# Exploring the interface between a minibinder and Q9ZU90

The starting design is a helical minibinder of 100 residues that rests against a mostly helical surface of its target, the protein with UniProt accession Q9ZU90. Every structure and outcome here is a computed prediction, with no binding measurement behind it.

Target sequence: MKTELEEEEEEEWRSVHEVLLIVLPYLHSLFELLSMIRVSRSLRDAIRDETALWTKLVIEPPLSSRLTDDILSEFSSKSAGKLKTLILRQCLMVTNKGLRRVVDANPLITKIIVPGCSGLTPEGIMECVESLSKNNHKLETLHINGVNGFTKQHLSALYTYLSSEGTIDLEVCPKCDEVRMIPSCSRESCNQKQRKCRGCWLCIPRCAECAVCLVGSDTESQEAACGNDDVLCLECWLVLPKCRFCNKPYCTNHSSRRHEIAITDAASRPSFECEACYYRAGTNPYEVDYQI

Starting binder sequence: TDQERINDYMQEANELQDEGNYELAVLMFFLAILISREHNDKTMVAQIYNRLATLFSQMGNHELAIWWYMFALDVAEELGDQEMYQDVRDELERIKSQHE

The predicted pose of the binder on its target:
């Protein structure tokens, strides 16, 4: 018969393990998992021992800036070849070689989501997808927006390797005939097909935050702090935090460019300085033109 | 109700943290996060991020504590909750000044 101490330890371990199994499928990123590993040796060991928990690997900012091919291989190896979903957001240091290693070690992958991974090329993506297609395996999802240089030939070839319901986040733009991401527009008039706003970011002026089109405009576009002539619809402009000095907001994707300002008045809203205002003030911060 | 479940998880997590049972405390905080995200309760999410930051600070992992505080600040700024933002910022600056 088990002793009272053994029963208490067994119940505590099973309770931790049971809760861990509930939580792990809902973790958003590797950062959350790595945080748990740092809590205790018991959690670290439980996570290490449960290879089935590693069927989804998500790496996104801030960790994505530190992810090399070798580190990616180390984390993917914890799945023991059972990885099904790979999500790498803005992992600039990952190359075709690093992605190929993961794909070769994980033949069950059905979802590859690599937005903003500019170290990848169309040829590297093609090689990975071709490798996965062996043994009658079909990729279901391929999100490659931000990988430069895709052609119509690449897109056509990629679709031969996907399942019949498989999706790619790029398509041929009906306005410029280039392979681009074509955003959805939530504007009600566009949903009714009375206005054709189907086109890529270069062909259709759009809100940098919500992607609604700004053509035939009942709504004036508003200038964003993001640069590159990015604009916002009025609705997004009104709700986004603004630079203290120029009153321009960043879109959510560029919010990391904010320079936080120390708050000395508890009644003040949190505020920031945009890059343009920050660097303009950096040469003489006390003599920047605060007039108007 | 789901709000009662969140409150129960948070209370249990706080008690476990006070007892030094960090592994169950972290898991209870994440259970509360799951429900809070499902209901788009960003105020609760920010509060839980702040609690996770204090937990890692208590464990001596100040780098993770800073990251969790920064996540809480991001959500508080999105909400426009100046009191929450200032409270989290004060804790973040305290941790940074103690470990320079």
């Amino acid at each position: 018969m088990k002793t009272e101490l053994e029963e208490e330890e067994e119940e505590e371990w099973r309770s931790v393990h049971e809760v861990l199994l509930i939580v792990l499928p809902y973790l958003h990123s590797l950062f959350e998992l790595l945080s748990m590993i740092r809590v205790s040796r018991s959690l670290r060991d439980a996570i290490r021992d449960e290879t089935a928990l590693w069927t989804k690997l998500v790496i996104e900012p801030p960790l994505s800036s530190r992810l090399t091919d070798d580190i990616l291989s180390e984390f993917s190896s914890k799945s023991a070849g059972k990885l099904k979903t790979l999500i790498l957001r803005q992992c600039l240091m990952v190359t075709n070689k690093g992605l190929r290693r993961v794909v070769d070690a994980n033949p069950l992958i059905t979802k590859i989501i690599v937005p903003g991974c500019s170290g990848l090329t169309p040829e590297g993506i093609m090689e990975c997808v071709e490798s996965l297609s062996k043994n009658n395996h079909k990729l279901e999802t391929l999100h490659i927006n931000g990988v430069n240089g895709f052609t119509k030939q690449h897109l056509s070839a990629l679709y031969t390797y996907l399942s019949s319901e498989g999706t790619i986040d790029l398509e041929v733009c009906p306005k410029c005939d280039e392979v681009r991401m074509i955003p959805s527009c939530s504007r009600e008039s566009c949903n009714q097909k009375q206005r054709k706003c189907r086109g890529c970011w270069l062909c259709i002026p759009r809100c940098a935050e919500c992607a609604v089109c700004l053509v035939g405009s009942d709504t004036e576009s508003q200038e964003a702090a993001c640069g590159n002539d990015d604009v916002l619809c009025l609705e997004c402009w009104l709700v986004l935090p603004k630079c203290r000095f120029c009153n321009k907001p960043y879109c959510t994707n560029h919010s990391s460019r904010r320079h936080e300002i120390a708050i000395t008045d508890a009644a003040s809203r949190p505020s920031f300085e945009c890059e343009a205002c920050y660097y303009r003030a950096g040469t003489n911060p006390y003599e920047v033109d605060y007039q108007i | 109700t789901d709000q009662e479940r969140i409150n129960d998880y948070m209370q249990e997590a706080n008690e476990l943290q006070d007892e030094g049972n960090y592994e169950l405390a972290v898991l209870m905080f994440f259970l509360a996060i799951l429900i809070s995200r499902e209901h788009n309760d960003k105020t609760m999410v920010a509060q839980i991020y702040n609690r996770l930051a204090t937990l890692f600070s208590q464990m001596g992992n100040h780098e993770l504590a800073i990251w969790w505080y920064m996540f809480a600040l991001d959500v508080a700024e999105e909400l426009g909750d100046q009191e929450m933002y200032q409270d989290v910022r004060d804790e973040l600056e305290r941790i940074k000044s103690q470990h320079e």

Binder helix 2 lays L24, L27, F30 and L31 across a hydrophobic patch that includes target V16, V19, V23 and M36. On helix 3, F56 and M59 cover target V39, while W67, W68 and F71 on helix 4 gather around target F31. Salt bridges join binder R37 to target E32 and binder E63 to target R66, and helix 5 reaches a target loop at E260 and P270.

This design is the first template. Each mutant is built from the current template and replaces it only by outscoring it.

## E23M, R37T, F56W, Q82K and R89I

The mutant carrying E23M, R37T, F56W, Q82K and R89I is far inferior by the score and is dropped. In the template, binder E23 hydrogen-bonds to target S40, R37 pairs with target E32, and F56 fits against target S35 and V39. The mutant cannot be placed reliably, so its contacts are unknown. Losing polar partners while enlarging an interface ring could be responsible, but no single substitution can be blamed.

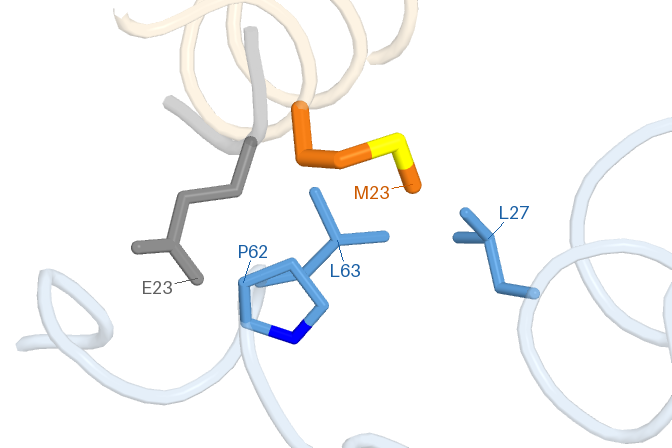
E23M near target L27, P62 and L63, with the old binder laid onto the new pose; the old side chain is gray, the new one orange and target residues blue. Here and below, any dashes link polar atoms that lie close in one sampled model; the text goes by what most predictions agree on, which may be fewer bonds.

## L34F, M70R, E77D, M84T and Y85I

Combining L34F, M70R, E77D, M84T and Y85I gives a mutant far superior by the score, which becomes the template. Binder L34 reaches only target Y26, whereas the larger F34 also covers target V23 and L27. R70 finds target I292, and D77 settles against target R258, though close to the like charge of target E260. I85 gives up the tyrosine's hydrogen bond to that glutamate, and binder position 84 stays off the interface.

Fuller hydrophobic coverage is a plausible cause, but the pose also shifts, and the credit belongs to the whole set.

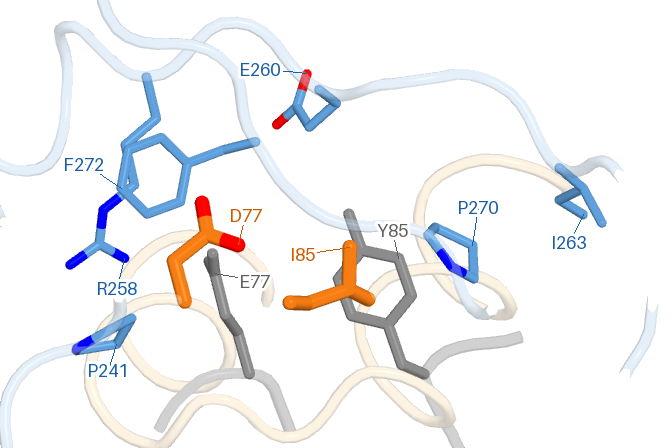
E77D and Y85I with target P241, R258, E260, I263, P270 and F272.

## D77T and Q86E

By the score, D77T with Q86E is inferior, so the template stays. Binder position 77 lets go of target R258, position 86 leaves target I263 and P270, and the unchanged R70 loses target I292. A looser hold on the target loop may contribute.

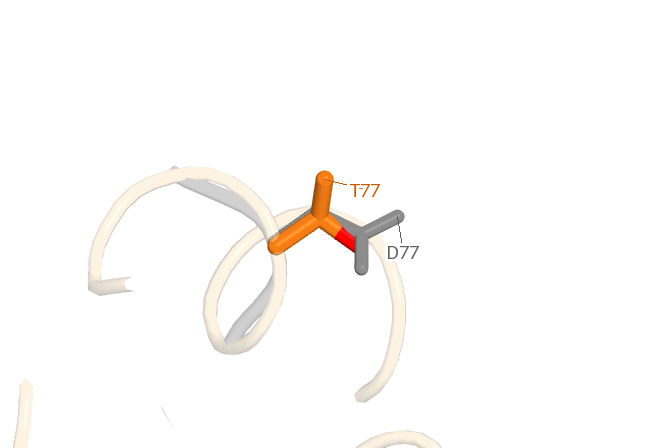
D77T with the old binder laid onto the new pose and no target residue close enough to draw.

## R70L and D77T

Pairing R70L with D77T also proves inferior by the score, and neither is kept. L70 lacks the arginine's contact with target I292. T77 trades the aspartate's packing against target R258 for a backbone hydrogen bond to it. Binder W67 picks up target L63, apparently too little to compensate.

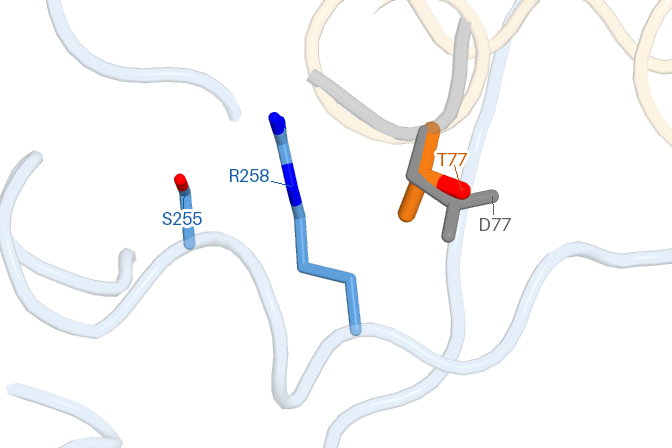
D77T beside target S255 and R258, with the old binder laid onto the new pose.

## D77T and Q86F

With D77T and Q86F, the score is essentially unchanged, and the template stands. T77 both rests against target R258 and makes a backbone hydrogen bond to it. F86 loses the glutamine's contacts with target I263 and P270, and binder R89 loses a salt bridge to target E260. Since those position 86 contacts vanish here without a net penalty, their loss alone probably does not explain the Q86E mutant.

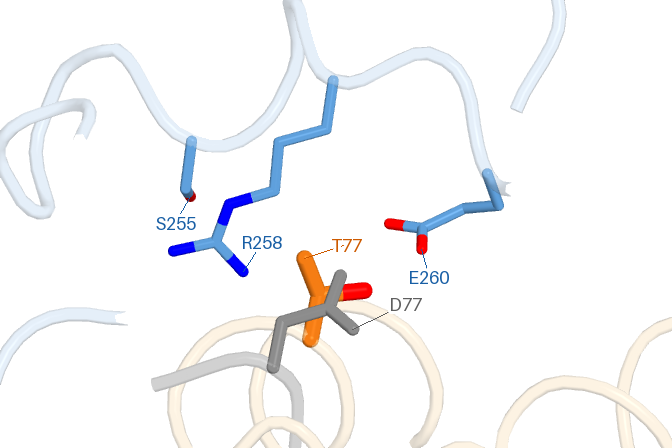
D77T beside target S255, R258 and E260.

## D77T and Q82D

The D77T and Q82D mutant is slightly inferior by the score and is set aside. T77 keeps contact with target R258. Binder Q82 lies against target R269 and P270, but the shorter D82 only grazes the proline, and R70 again loses target I292. Reduced reach along the loop may account for the small decline.

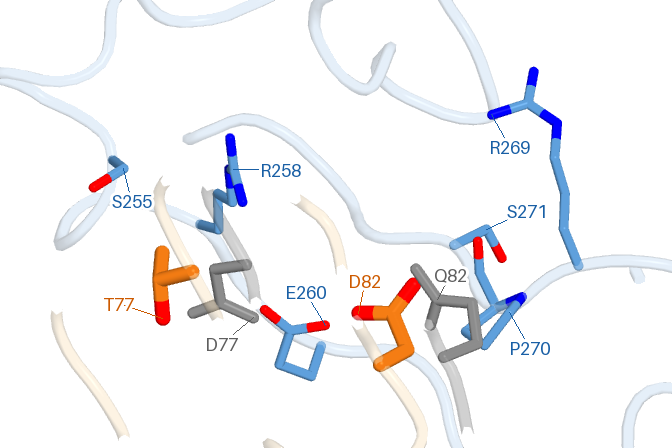
D77T and Q82D with target S255, R258, E260, R269, P270 and S271.

## M59L, L64F and I85F

Together, M59L, L64F and I85F are superior by the score, and all enter the template. L59 covers target V39 just as methionine does. F64 retains the leucine's contacts with target F31, S35 and R38 and adds target L34. F85 reaches target P270, where I85 has no steady partner.

Aromatic rings offer broad surfaces that suit leucine and proline, so either phenylalanine could be helping. Binder Q82 also gains target S268, while R70 loses target I292, suggesting that this last contact is dispensable.

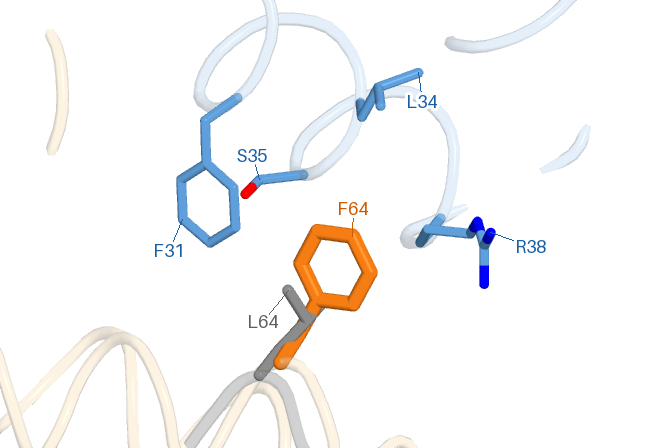
L64F among target F31, L34, S35 and R38.

## N61E and W67Y

Introducing N61E and W67Y leaves the score about level, so neither carries forward. Binder N61 only brushes target R38, while E61 forms a salt bridge with it. Y67 keeps the tryptophan's contacts with target F31 and P62 and adds a hydrogen bond to target R66. These polar gains may do little more than repay the cost of displacing water.

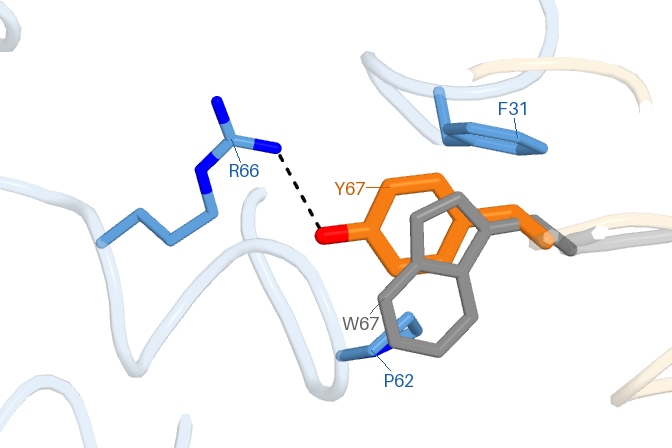
W67Y with target F31, P62 and R66.

## L16Q and W67Y

The L16Q and W67Y mutant roughly ties with the template and is not adopted. Binder position 16, on helix 1, has no lasting target contact as either residue. Y67 again adds its hydrogen bond to target R66. Elsewhere, helix 2 contacts rearrange and binder D77 loses the salt bridge it now has with target R258, with no clear net effect.

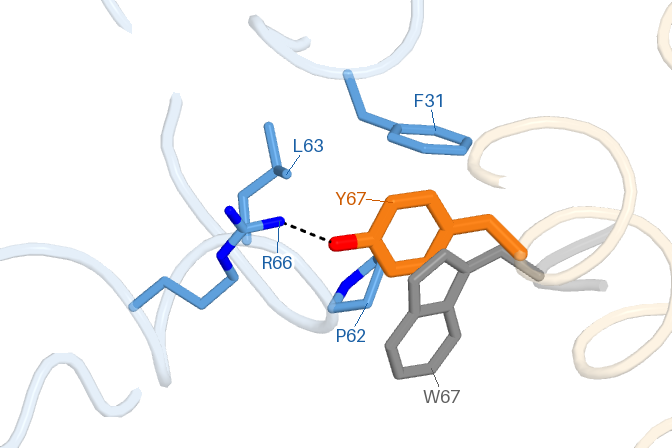
W67Y with target F31, P62, L63 and R66.

## L59M, D77T and F85I

Applying L59M, D77T and F85I yields a mutant inferior by the score, and the template holds. M59 still covers target V39, but T77 exchanges the salt bridge to target R258 for a glancing touch. Both I85 and the unchanged Q82 fall away from target P270. Binder F64 is still present, so the decline hints that the loop contacts matter too, though the individual effects cannot be separated.

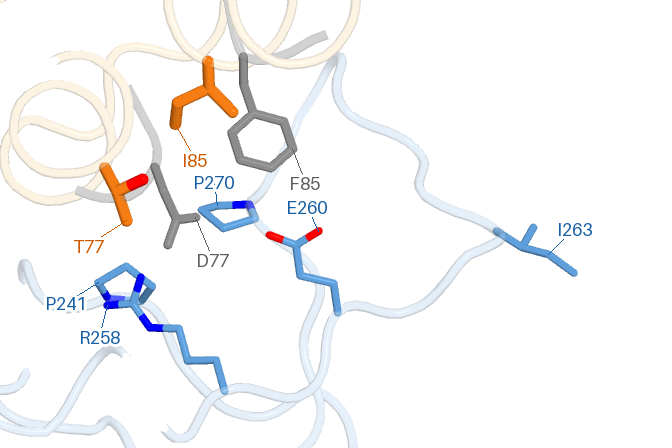
D77T and F85I with target P241, R258, E260, I263 and P270.

## W67Y

On its own, W67Y is about equal by the score, and tryptophan stays. Either ring sits against target F31 and P62, and the tyrosine once more hydrogen-bonds to target R66. With the substitution isolated, it is clearer that an extra hydrogen bond need not improve a design. The shared aromatic packing may be all this position needs.

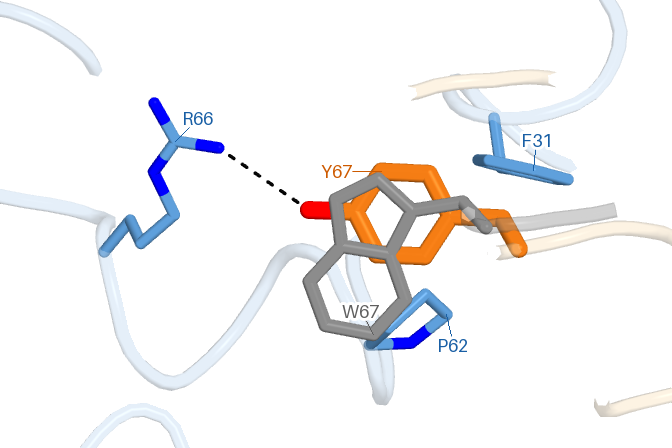
W67Y beside target F31, P62 and R66.

## I33L, I35R and D77T

The mutant with I33L, I35R and D77T is superior by the score and takes over as template. Binder position 33 stays clear of the target. I35 has no steady partner either, but the longer R35 reaches target Y26 with a hydrogen bond. T77 replaces the aspartate's salt bridge with packing against target P241 and R258. Binder L31 also gains target I22, and F85 gains target E260.

The arginine is an appealing explanation, since earlier mutants containing D77T bring no improvement, but it is never tested alone.

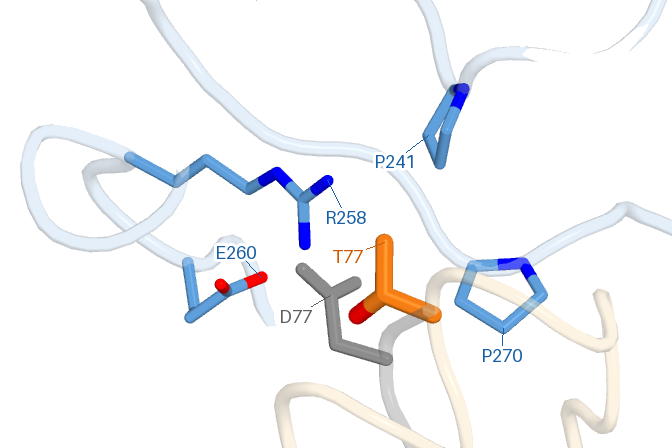
D77T with target P241, R258, E260 and P270.

## E23V and D74E

E23V plus D74E makes little difference to the score, leaving the template in place. V23 swaps the glutamate's hydrogen bond to target S40 for hydrophobic contact with target V16. Binder D74 sits near the like charge of target E260, whereas E74 skims target S256 and R258. New contacts form around target W13 as helix 2 loses others, so gains and losses may cancel.

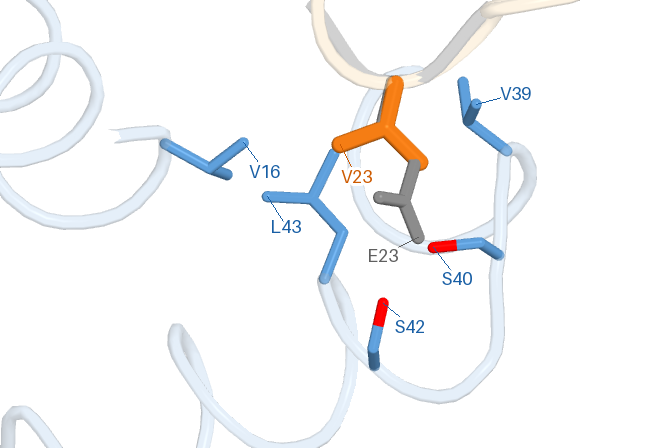
E23V with target V16, V39, S40, S42 and L43.

## W68I and E100I

W68I with E100I scores on a par with the template, which is retained. I68 loses the tryptophan's packing against target F31 and S35, along with its hydrogen bond to the serine. Binder position 100 remains off the interface. The pose shifts and binder R5 gains a salt bridge to target E4, but the contacts do not clearly explain why the losses are tolerated.

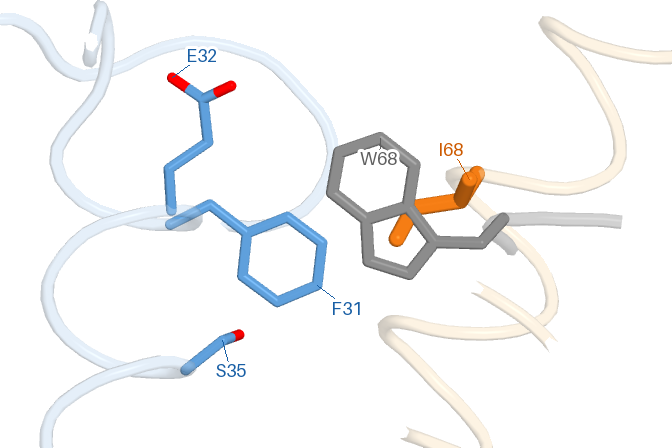
W68I with target F31, E32 and S35.

## The final design and what the target wants

The best design is the I33L, I35R and D77T mutant, far superior to the start by the score. Relative to the starting sequence, it carries I33L, L34F, I35R, M59L, L64F, M70R, E77T, M84T and Y85F.

Final binder sequence: TDQERINDYMQEANELQDEGNYELAVLMFFLALFRSREHNDKTMVAQIYNRLATLFSQLGNHEFAIWWYRFALDVATELGDQETFQDVRDELERIKSQHE

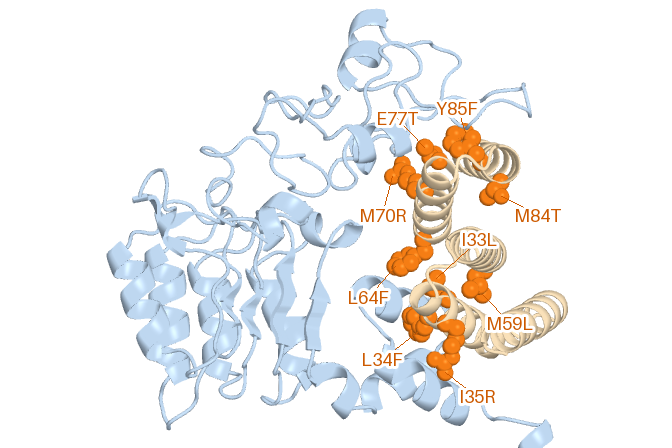
The final complex, with the target pale blue, the binder pale orange and side chains that differ from the start as orange spheres.

The predictions favor broad hydrophobic coverage of the target's helices. Binder L24, L27, F30 and L31 cover the patch around target V19, V23 and M36, and F34 extends it to target Y26 and L27. Binder F56 and L59 cover target V39. Aromatic rings at binder positions 64, 67, 68 and 71 surround target F31, although tyrosine serves equally at 67 and one mutant tolerates isoleucine at 68.

Around this core, the favored design pairs binder E23 with target S40, R35 with target Y26, R37 with target E32 and E63 with target R66. At the target's loops, it uses uncharged side chains that pack: T77 against target P241 and R258, and Q82 and F85 against target P270.

The predictions lean against combinations that shorten binder residues 82 or 85 and withdraw from that proline, and most strongly against the set that disturbs positions 23, 37 and 56 together. Extra polar bonds to target R38 or R66 bring no evident gain, so the modelled preference is for extending close packing while preserving the polar contacts around it.